A glutamine near the start of the target's chain is the most distinctive feature of this site: in the starting model, consecutive residues of the binder's CDR3 loop gather around it and form hydrogen bonds to it. The target is FAM136A from Multicrustacea, and its largely helical site mixes glutamines with hydrophobic side chains. The binder is a nanobody.

Target sequence: MVDQAQHRIQEAMTTLIDDLDKEYLRGIQRSMHLCAAECCDRKDSSVDQVHRCIESCSTPLTQAQGFVQNELSQFQERLQRCVMVCQDRVRNQVTADTSESQDSSQRGSSFAMANSAGSFMRQAALGIGGVTVYKAEFEGCAMKCVDDHISLMPSIKKRIAGVLSKNT

Starting nanobody: QVQLVESGGGMVQPGGSLRLSCAASGFTFSSYWMSWVRRAPGKGPEWVSDIFPSGGFTYYADSVKGRFTISRDNAKNTLYLQMNSLKPEDTALYYCVKRHLVLPDEGDSWGQGTQVTVSS

Computed backbone of the complex, before any changes:
Amino acid sequence: MVDQAQHRIQEAMTTLIDDLDKEYLRGIQRSMHLCAAECCDRKDSSVDQVHRCIESCSTPLTQAQGFVQNELSQFQERLQRCVMVCQDRVRNQVTADTSESQDSSQRGSSFAMANSAGSFMRQAALGIGGVTVYKAEFEGCAMKCVDDHISLMPSIKKRIAGVLSKNT
Amino acid sequence: QVQLVESGGGMVQPGGSLRLSCAASGFTFSSYWMSWVRRAPGKGPEWVSDIFPSGGFTYYADSVKGRFTISRDNAKNTLYLQMNSLKPEDTALYYCVKRHLVLPDEGDSWGQGTQVTVSS
């Protein structure tokens, strides 16, 4: 079921983020706070100087967080692209089946099809029975996308960890 | 039944701030990735920000980075968007969206939107 697949991928991403936080990001965050505390100990500095000091302490954490965010965004985009292929494959199969029904409706245009008896017949063919068949095919294809992308999580974690461990 | 109700919009001068809220019901809010999406007059939807179920990870469009902050309170089933340093370009109808990672468009649930207008 697609809703269960959604929960699986969300849990996998949450686990990945928790792991990266515990192993790398939290240490960077601790260093940022220690740096900021030292800024506050500068009793001869102006308010503006202390503020700028504190802001500079956040740069390593901000860069690390941005890198992780970009990698996860790219992962999500790849998963959604995989699922979009599933949608396109099912849509193409619906189009092919409708064409094989020998319906003489106008070619191709959604305006033309919406205004013809052929358009009504295609919608009827996609009714209860047609939706069930294409739904199962779509769900199987989407589930494979999710399974394949979850299996990539260890490789994604290793790549991110490699970058974060090089002090970036 | 999923319900998302946005609030907190209004008129504000350039450089001003607004805080949007989204009250969620009809689903387990703490289990879902949530987003803010905006639609400027005469334009298509533009993604603004995402937040993970736990609130521990956030992501922003380049156009709003450093100015907007997404947050959530899972105990109150509420999503927030703090908007600072507002520009006329931020004028739009802002929607709260329950994200579906697998079904990008069909699986998403949208609120009715709250209007933000930035003008002098």

Numbering is sequential along each chain and follows no antibody scheme, and the glutamine in question is target Q6. Every structure and outcome here is computed from models of the interface, and none is measured.

## Trial 1: F57K

Predicted affinity falls with F57K. In the starting design, this CDR2 phenylalanine lies against target I17, V68 and Q69, whereas the lysine variant cannot be placed reliably. The likely cost is trading a broad nonpolar ring for a charge beside hydrophobic side chains.

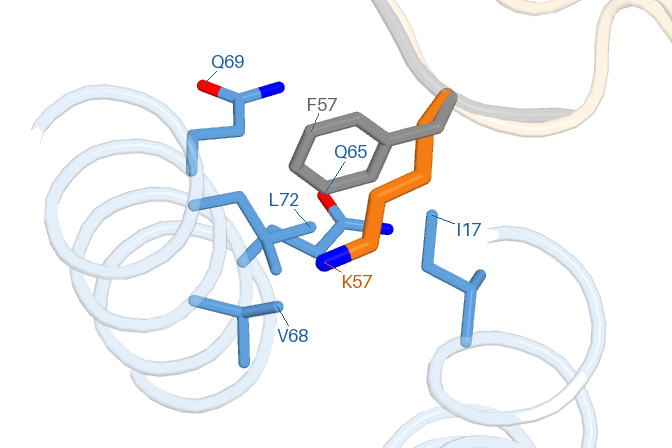
F57K overlaid on the earlier pose, with the old side chain gray, the new one orange, and target residues including I17, V68 and Q69 blue. In every panel, a dashed line is a polar contact in that particular model; the text follows the consensus of the predictions, so the two can differ.

## Trial 2: F52Y

F52Y, also in CDR2, lowers predicted affinity. The phenylalanine rests on target M13 and I17, and with tyrosine the model finds no convincing binding position. Only a hydroxyl has been added, which suggests that this nonpolar patch lacks either room or a partner for it.

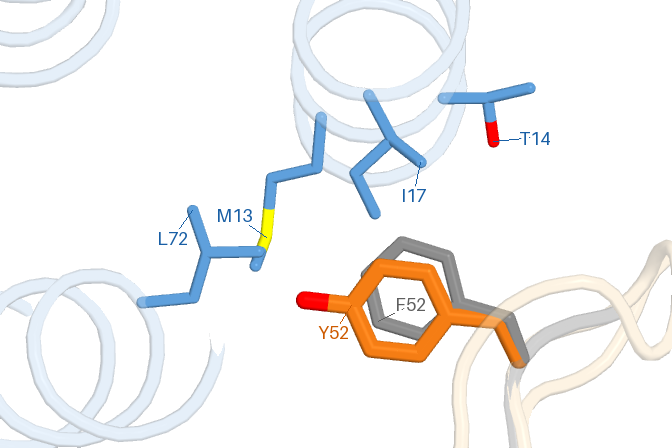
F52Y overlaid on the earlier pose, near target M13, T14, I17 and L72.

## Trial 3: V102I

With V102I in CDR3, predicted affinity falls. The valine sits among target V2, A5 and V146, and its backbone hydrogen-bonds to target Q6. Isoleucine keeps the branched, hydrophobic character, yet leaves the pose uncertain. The space may be too tight for one more carbon.

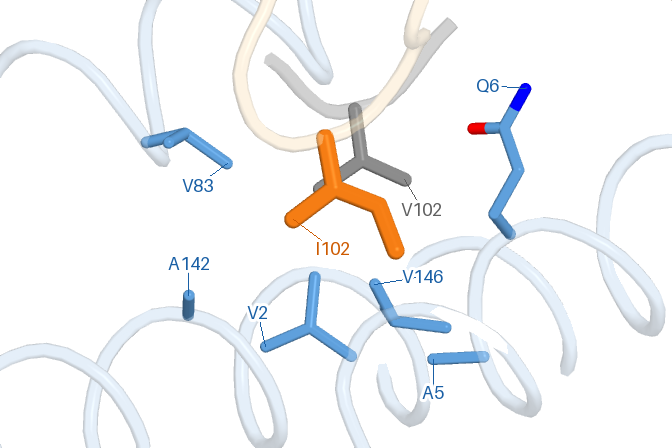
V102I among target V2, A5, Q6 and V146.

## Trial 4: L101V

Predicted affinity falls when CDR3 takes L101V. The leucine touches target Q6, I9, Q10 and Q76, while its backbone hydrogen-bonds to Q6 and Q80. The variant has no dependable pose. Valine is shorter and branches closer to the backbone, so it probably cannot span the same surface.

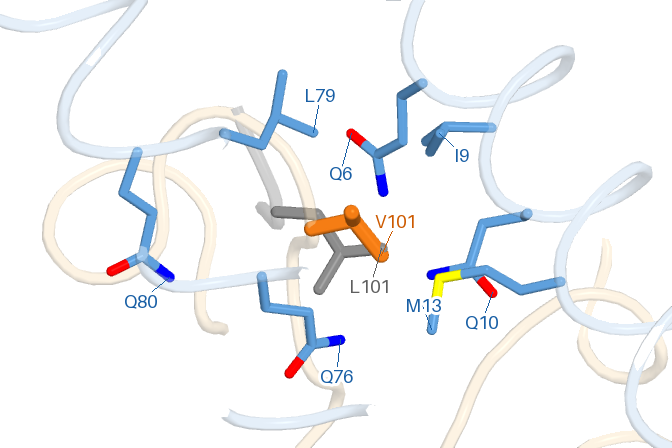
L101V with target Q6, I9, Q10, Q76 and Q80.

## Trial 5: H100V

The neighbouring substitution H100V brings a fall in predicted affinity. The histidine both leans on target Q6 and hydrogen-bonds to it. The new contacts are unresolved, but a valine side chain cannot form that bond and offers no flat ring to the glutamine, either of which could explain the loss.

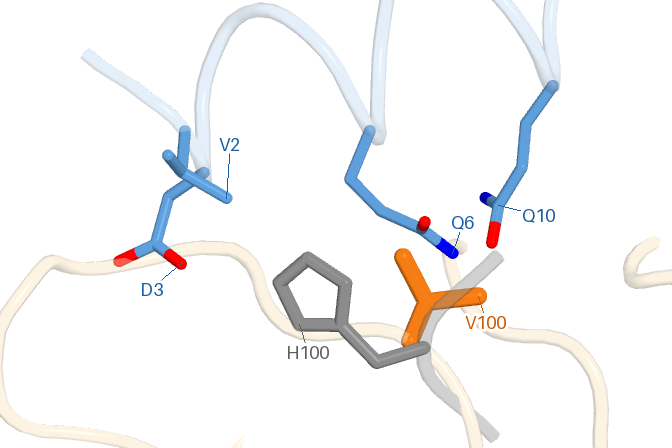
H100V overlaid on the earlier pose, beside target V2, D3, Q6 and Q10.

## Trial 6: L101R

L101R lowers predicted affinity. The leucine's fit between target I9 and the surrounding glutamines gives way to an uncertain complex. Arginine has the length that valine lacks, but brings a bulky, charged tip. Together, the two variants suggest that both shape and nonpolar character matter here.

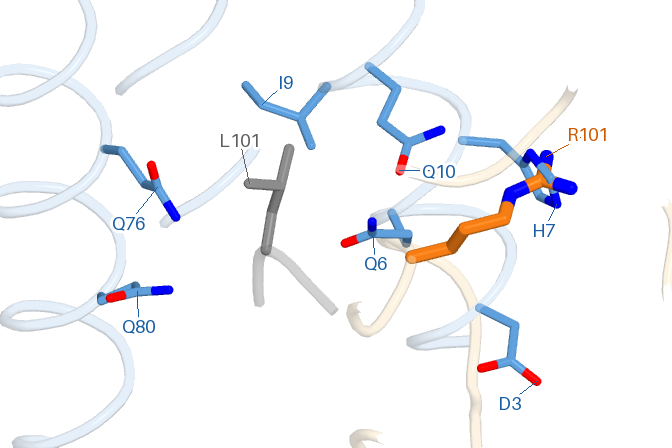
L101R overlaid on the earlier pose, near target Q6, I9, Q10 and Q76.

## Trial 7: R99N

Predicted affinity falls with R99N, so the starting sequence remains the working design. This CDR3 arginine only grazes target Q6, Q76 and Q80, yet the asparagine variant cannot be positioned with confidence. Such faint contacts do not explain the result.

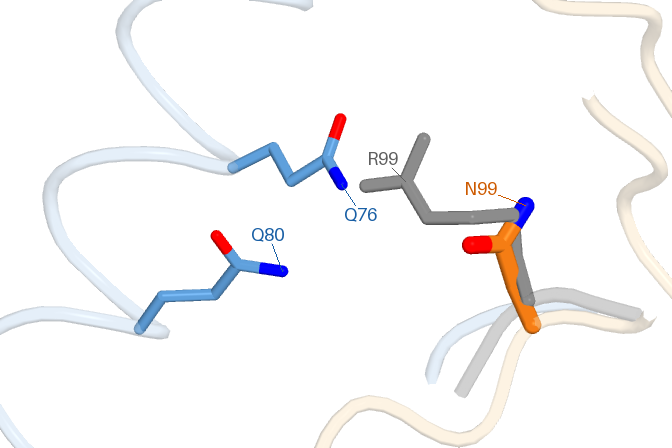
R99N overlaid on the earlier pose, with target Q76 and Q80.

## Trial 8: P53F

Predicted affinity rises with P53F, which enters the working design. The CDR2 proline has no consistent contact with the target, while the phenylalanine reaches target Q10 and M13. Covering the methionine and the glutamine's carbon chain with a ring plausibly supplies the gain. Elsewhere, binder Y32 comes against target Q6, and binder V102 loses its contact with target V2 and its backbone bond to Q6.

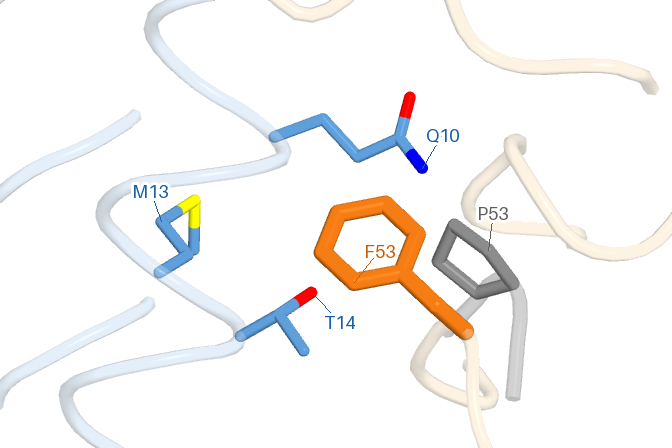
P53F beside target Q10, M13 and T14.

## Trial 9: Y59H

Y59H raises predicted affinity and is carried forward. The CDR2 tyrosine simply rests against target Q69; histidine keeps that contact and adds a hydrogen bond. The smaller ring may place a polar atom at a better distance from the amide. Binder F52 also gains contact with Q69, and the backbone of binder L101 bonds to target Q76, so the benefit may be spread across the interface.

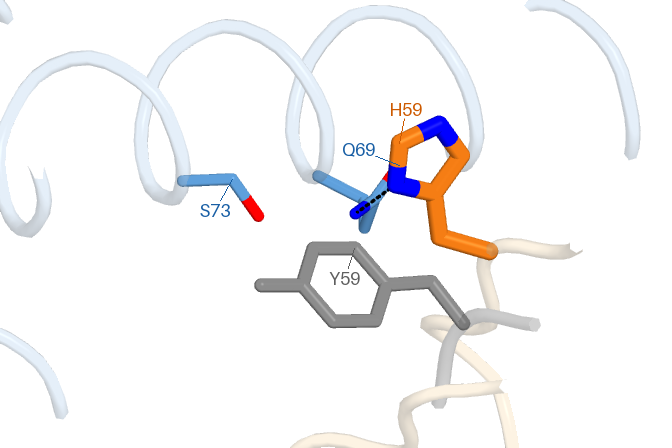
Y59H with target Q69 and S73.

## Trial 10: L103P

With L103P, predicted affinity falls sharply. This CDR3 leucine lies against target V2 and F138, and its backbone hydrogen-bonds to target Q80. No reliable pose emerges for the variant. Proline has less reach, lacks a backbone NH and restricts the loop, so it could disturb both kinds of contact.

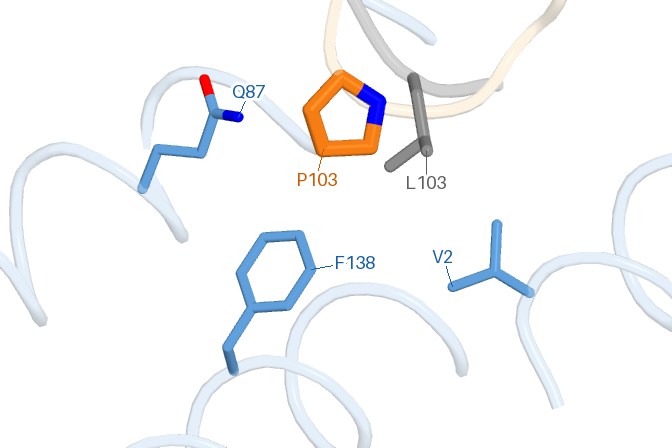
L103P overlaid on the earlier pose, near target V2, Q87 and F138.

## Trial 11: F53Y+T58Q+L101N

The combination F53Y+T58Q+L101N causes a large fall in predicted affinity. Beforehand, binder F53 touches target Q10, binder T58 only brushes target Q69, and binder L101 nestles among target Q6, I9, Q10 and Q76. Afterwards, the binding position is unclear. A polar asparagine at 101 is a reasonable suspect given the earlier losses there, but this trial cannot separate the three substitutions.

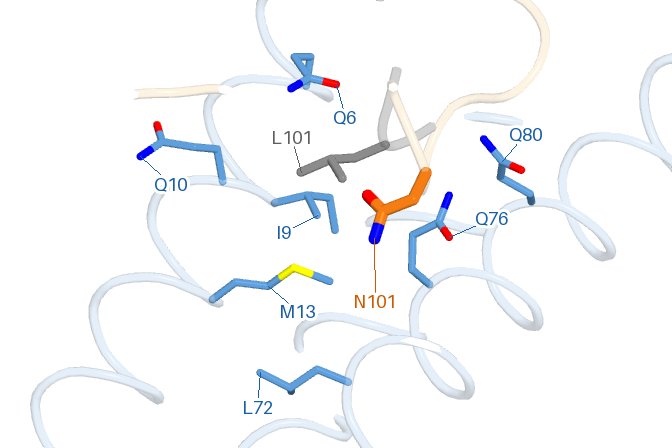
L101N overlaid on the earlier pose, among target Q6, I9, Q10 and Q76.

## Trial 12: P104S

Predicted affinity falls steeply with P104S. In the working design, this CDR3 proline meets target Q80, V83, M84 and Q87, while the serine variant has no trustworthy placement. Serine is polar and more flexible, so it probably sacrifices both nonpolar contact and the loop's preformed shape.

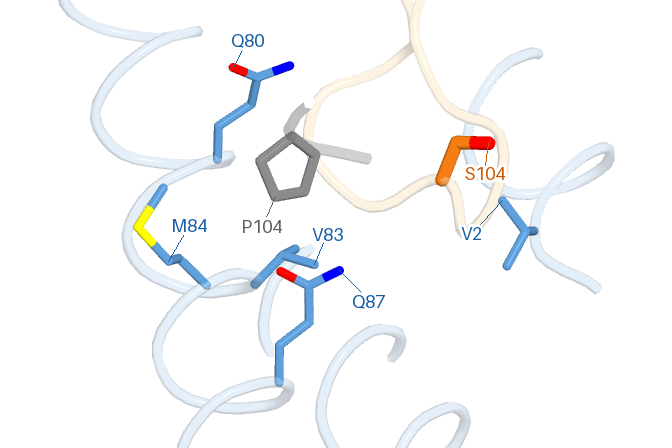
P104S overlaid on the earlier pose, beside target Q80, V83, M84 and Q87.

## Trial 13: S31K+H59S+D105P

Together, S31K+H59S+D105P raise predicted affinity, and all three join the working design. In CDR1, lysine lies along target Q10, which serine scarcely reached. At binder position 59, serine keeps a hydrogen bond to target Q69 but gives up the ring's packing. In CDR3, proline settles against target Q80, where aspartate had no stable contact, and binder H100 loses a backbone bond to that glutamine. The added packing, and perhaps a stiffer loop, may outweigh the losses, though no single substitution can be credited.

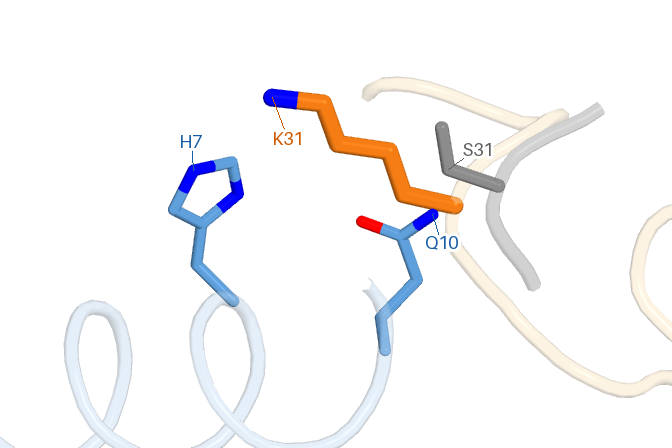
S31K with target H7 and Q10.

## Trial 14: F52M

F52M lowers predicted affinity by a wide margin. By now the phenylalanine sits against target Q69 and L72, whereas methionine contacts target I17 instead. Binder S59 loses its bond to Q69, and binder P105 its contact with target Q80. The rigid ring may help seat the whole binder, and the earlier tyrosine result suggests that it also needs to be unsubstituted.

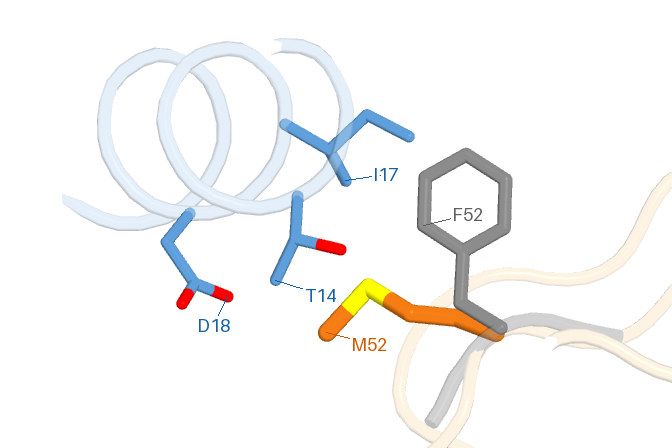
F52M with the old binder overlaid on the new pose, near target T14, I17 and D18.

## Trial 15: V102Q

A large fall in predicted affinity follows V102Q. The valine fits against target A5 and V146, and the glutamine variant yields no clear arrangement. Like isoleucine, glutamine is larger than valine, and it is polar as well. Both results fit a small hydrophobic recess.

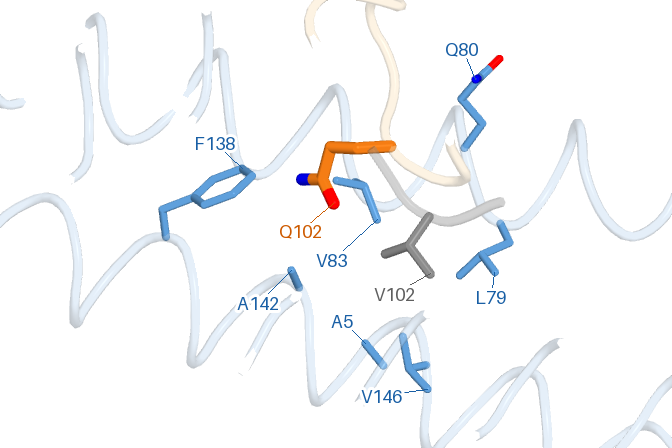
V102Q overlaid on the earlier pose, among target A5, L79, V83 and V146.

## Trial 16: L103Y

Predicted affinity falls heavily with L103Y. The leucine is surrounded by target V2, M121 and F138, with its backbone bonded to target Q80; the tyrosine variant's contacts cannot be established. A long ring with a hydroxyl may be too bulky or too polar for this cluster. Alongside the proline result, this points to a preference for leucine's size and flexibility.

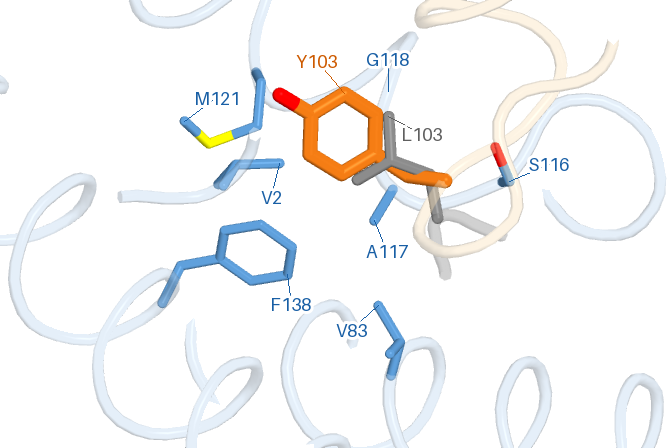
L103Y with target V2, V83, M121 and F138.

## The resulting design

The best design carries S31K+P53F+Y59S+D105P, with position 59 reached by way of histidine. Its predicted affinity is far above that of the starting nanobody, and its interface is modelled with confidence.

Final sequence: QVQLVESGGGMVQPGGSLRLSCAASGFTFSKYWMSWVRRAPGKGPEWVSDIFFSGGFTSYADSVKGRFTISRDNAKNTLYLQMNSLKPEDTALYYCVKRHLVLPPEGDSWGQGTQVTVSS

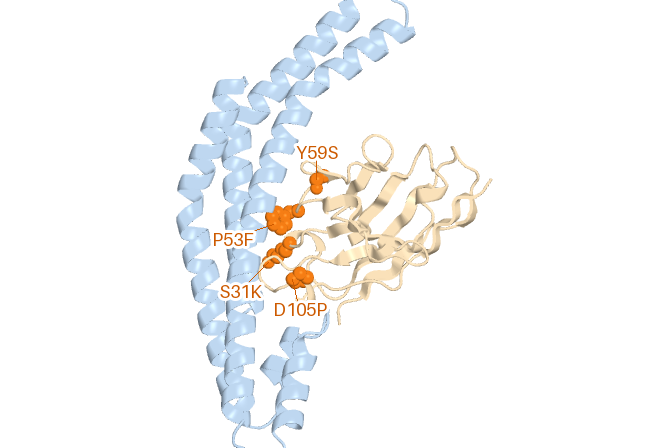
The whole final complex, with the target pale blue, the binder pale orange, and the side chains that differ from the start as orange spheres.

## What this target wants

The predictions favor a closely fitted hydrophobic stretch in CDR3. Binder L101 lies against target I9 and nearby glutamines, V102 against A5 and V146, L103 against V2, M121 and F138, and P104 against V83 and M84. The loop's backbone hydrogen-bonds to target Q6, Q76 and Q80. Just before this stretch, the models prefer binder R99, which ends up bonded to target Q76, and binder H100, which rests on target Q6.

In CDR2, they favor phenylalanines at 52, 53 and 57, covering target M13, I17, V68 and L72, with a polar side chain at 59 able to bond to target Q69. Binder K31 and P105 add packing on target glutamines, though their support comes only from a combined trial. Binder W33 also sits in the interface but is untested.

The predicted gains come with new contacts at lightly engaged positions. The changes to avoid are charge or polarity at the binder's hydrophobic contacts, and resizing of residues 101 to 103, where even conservative substitutions can lower predicted affinity.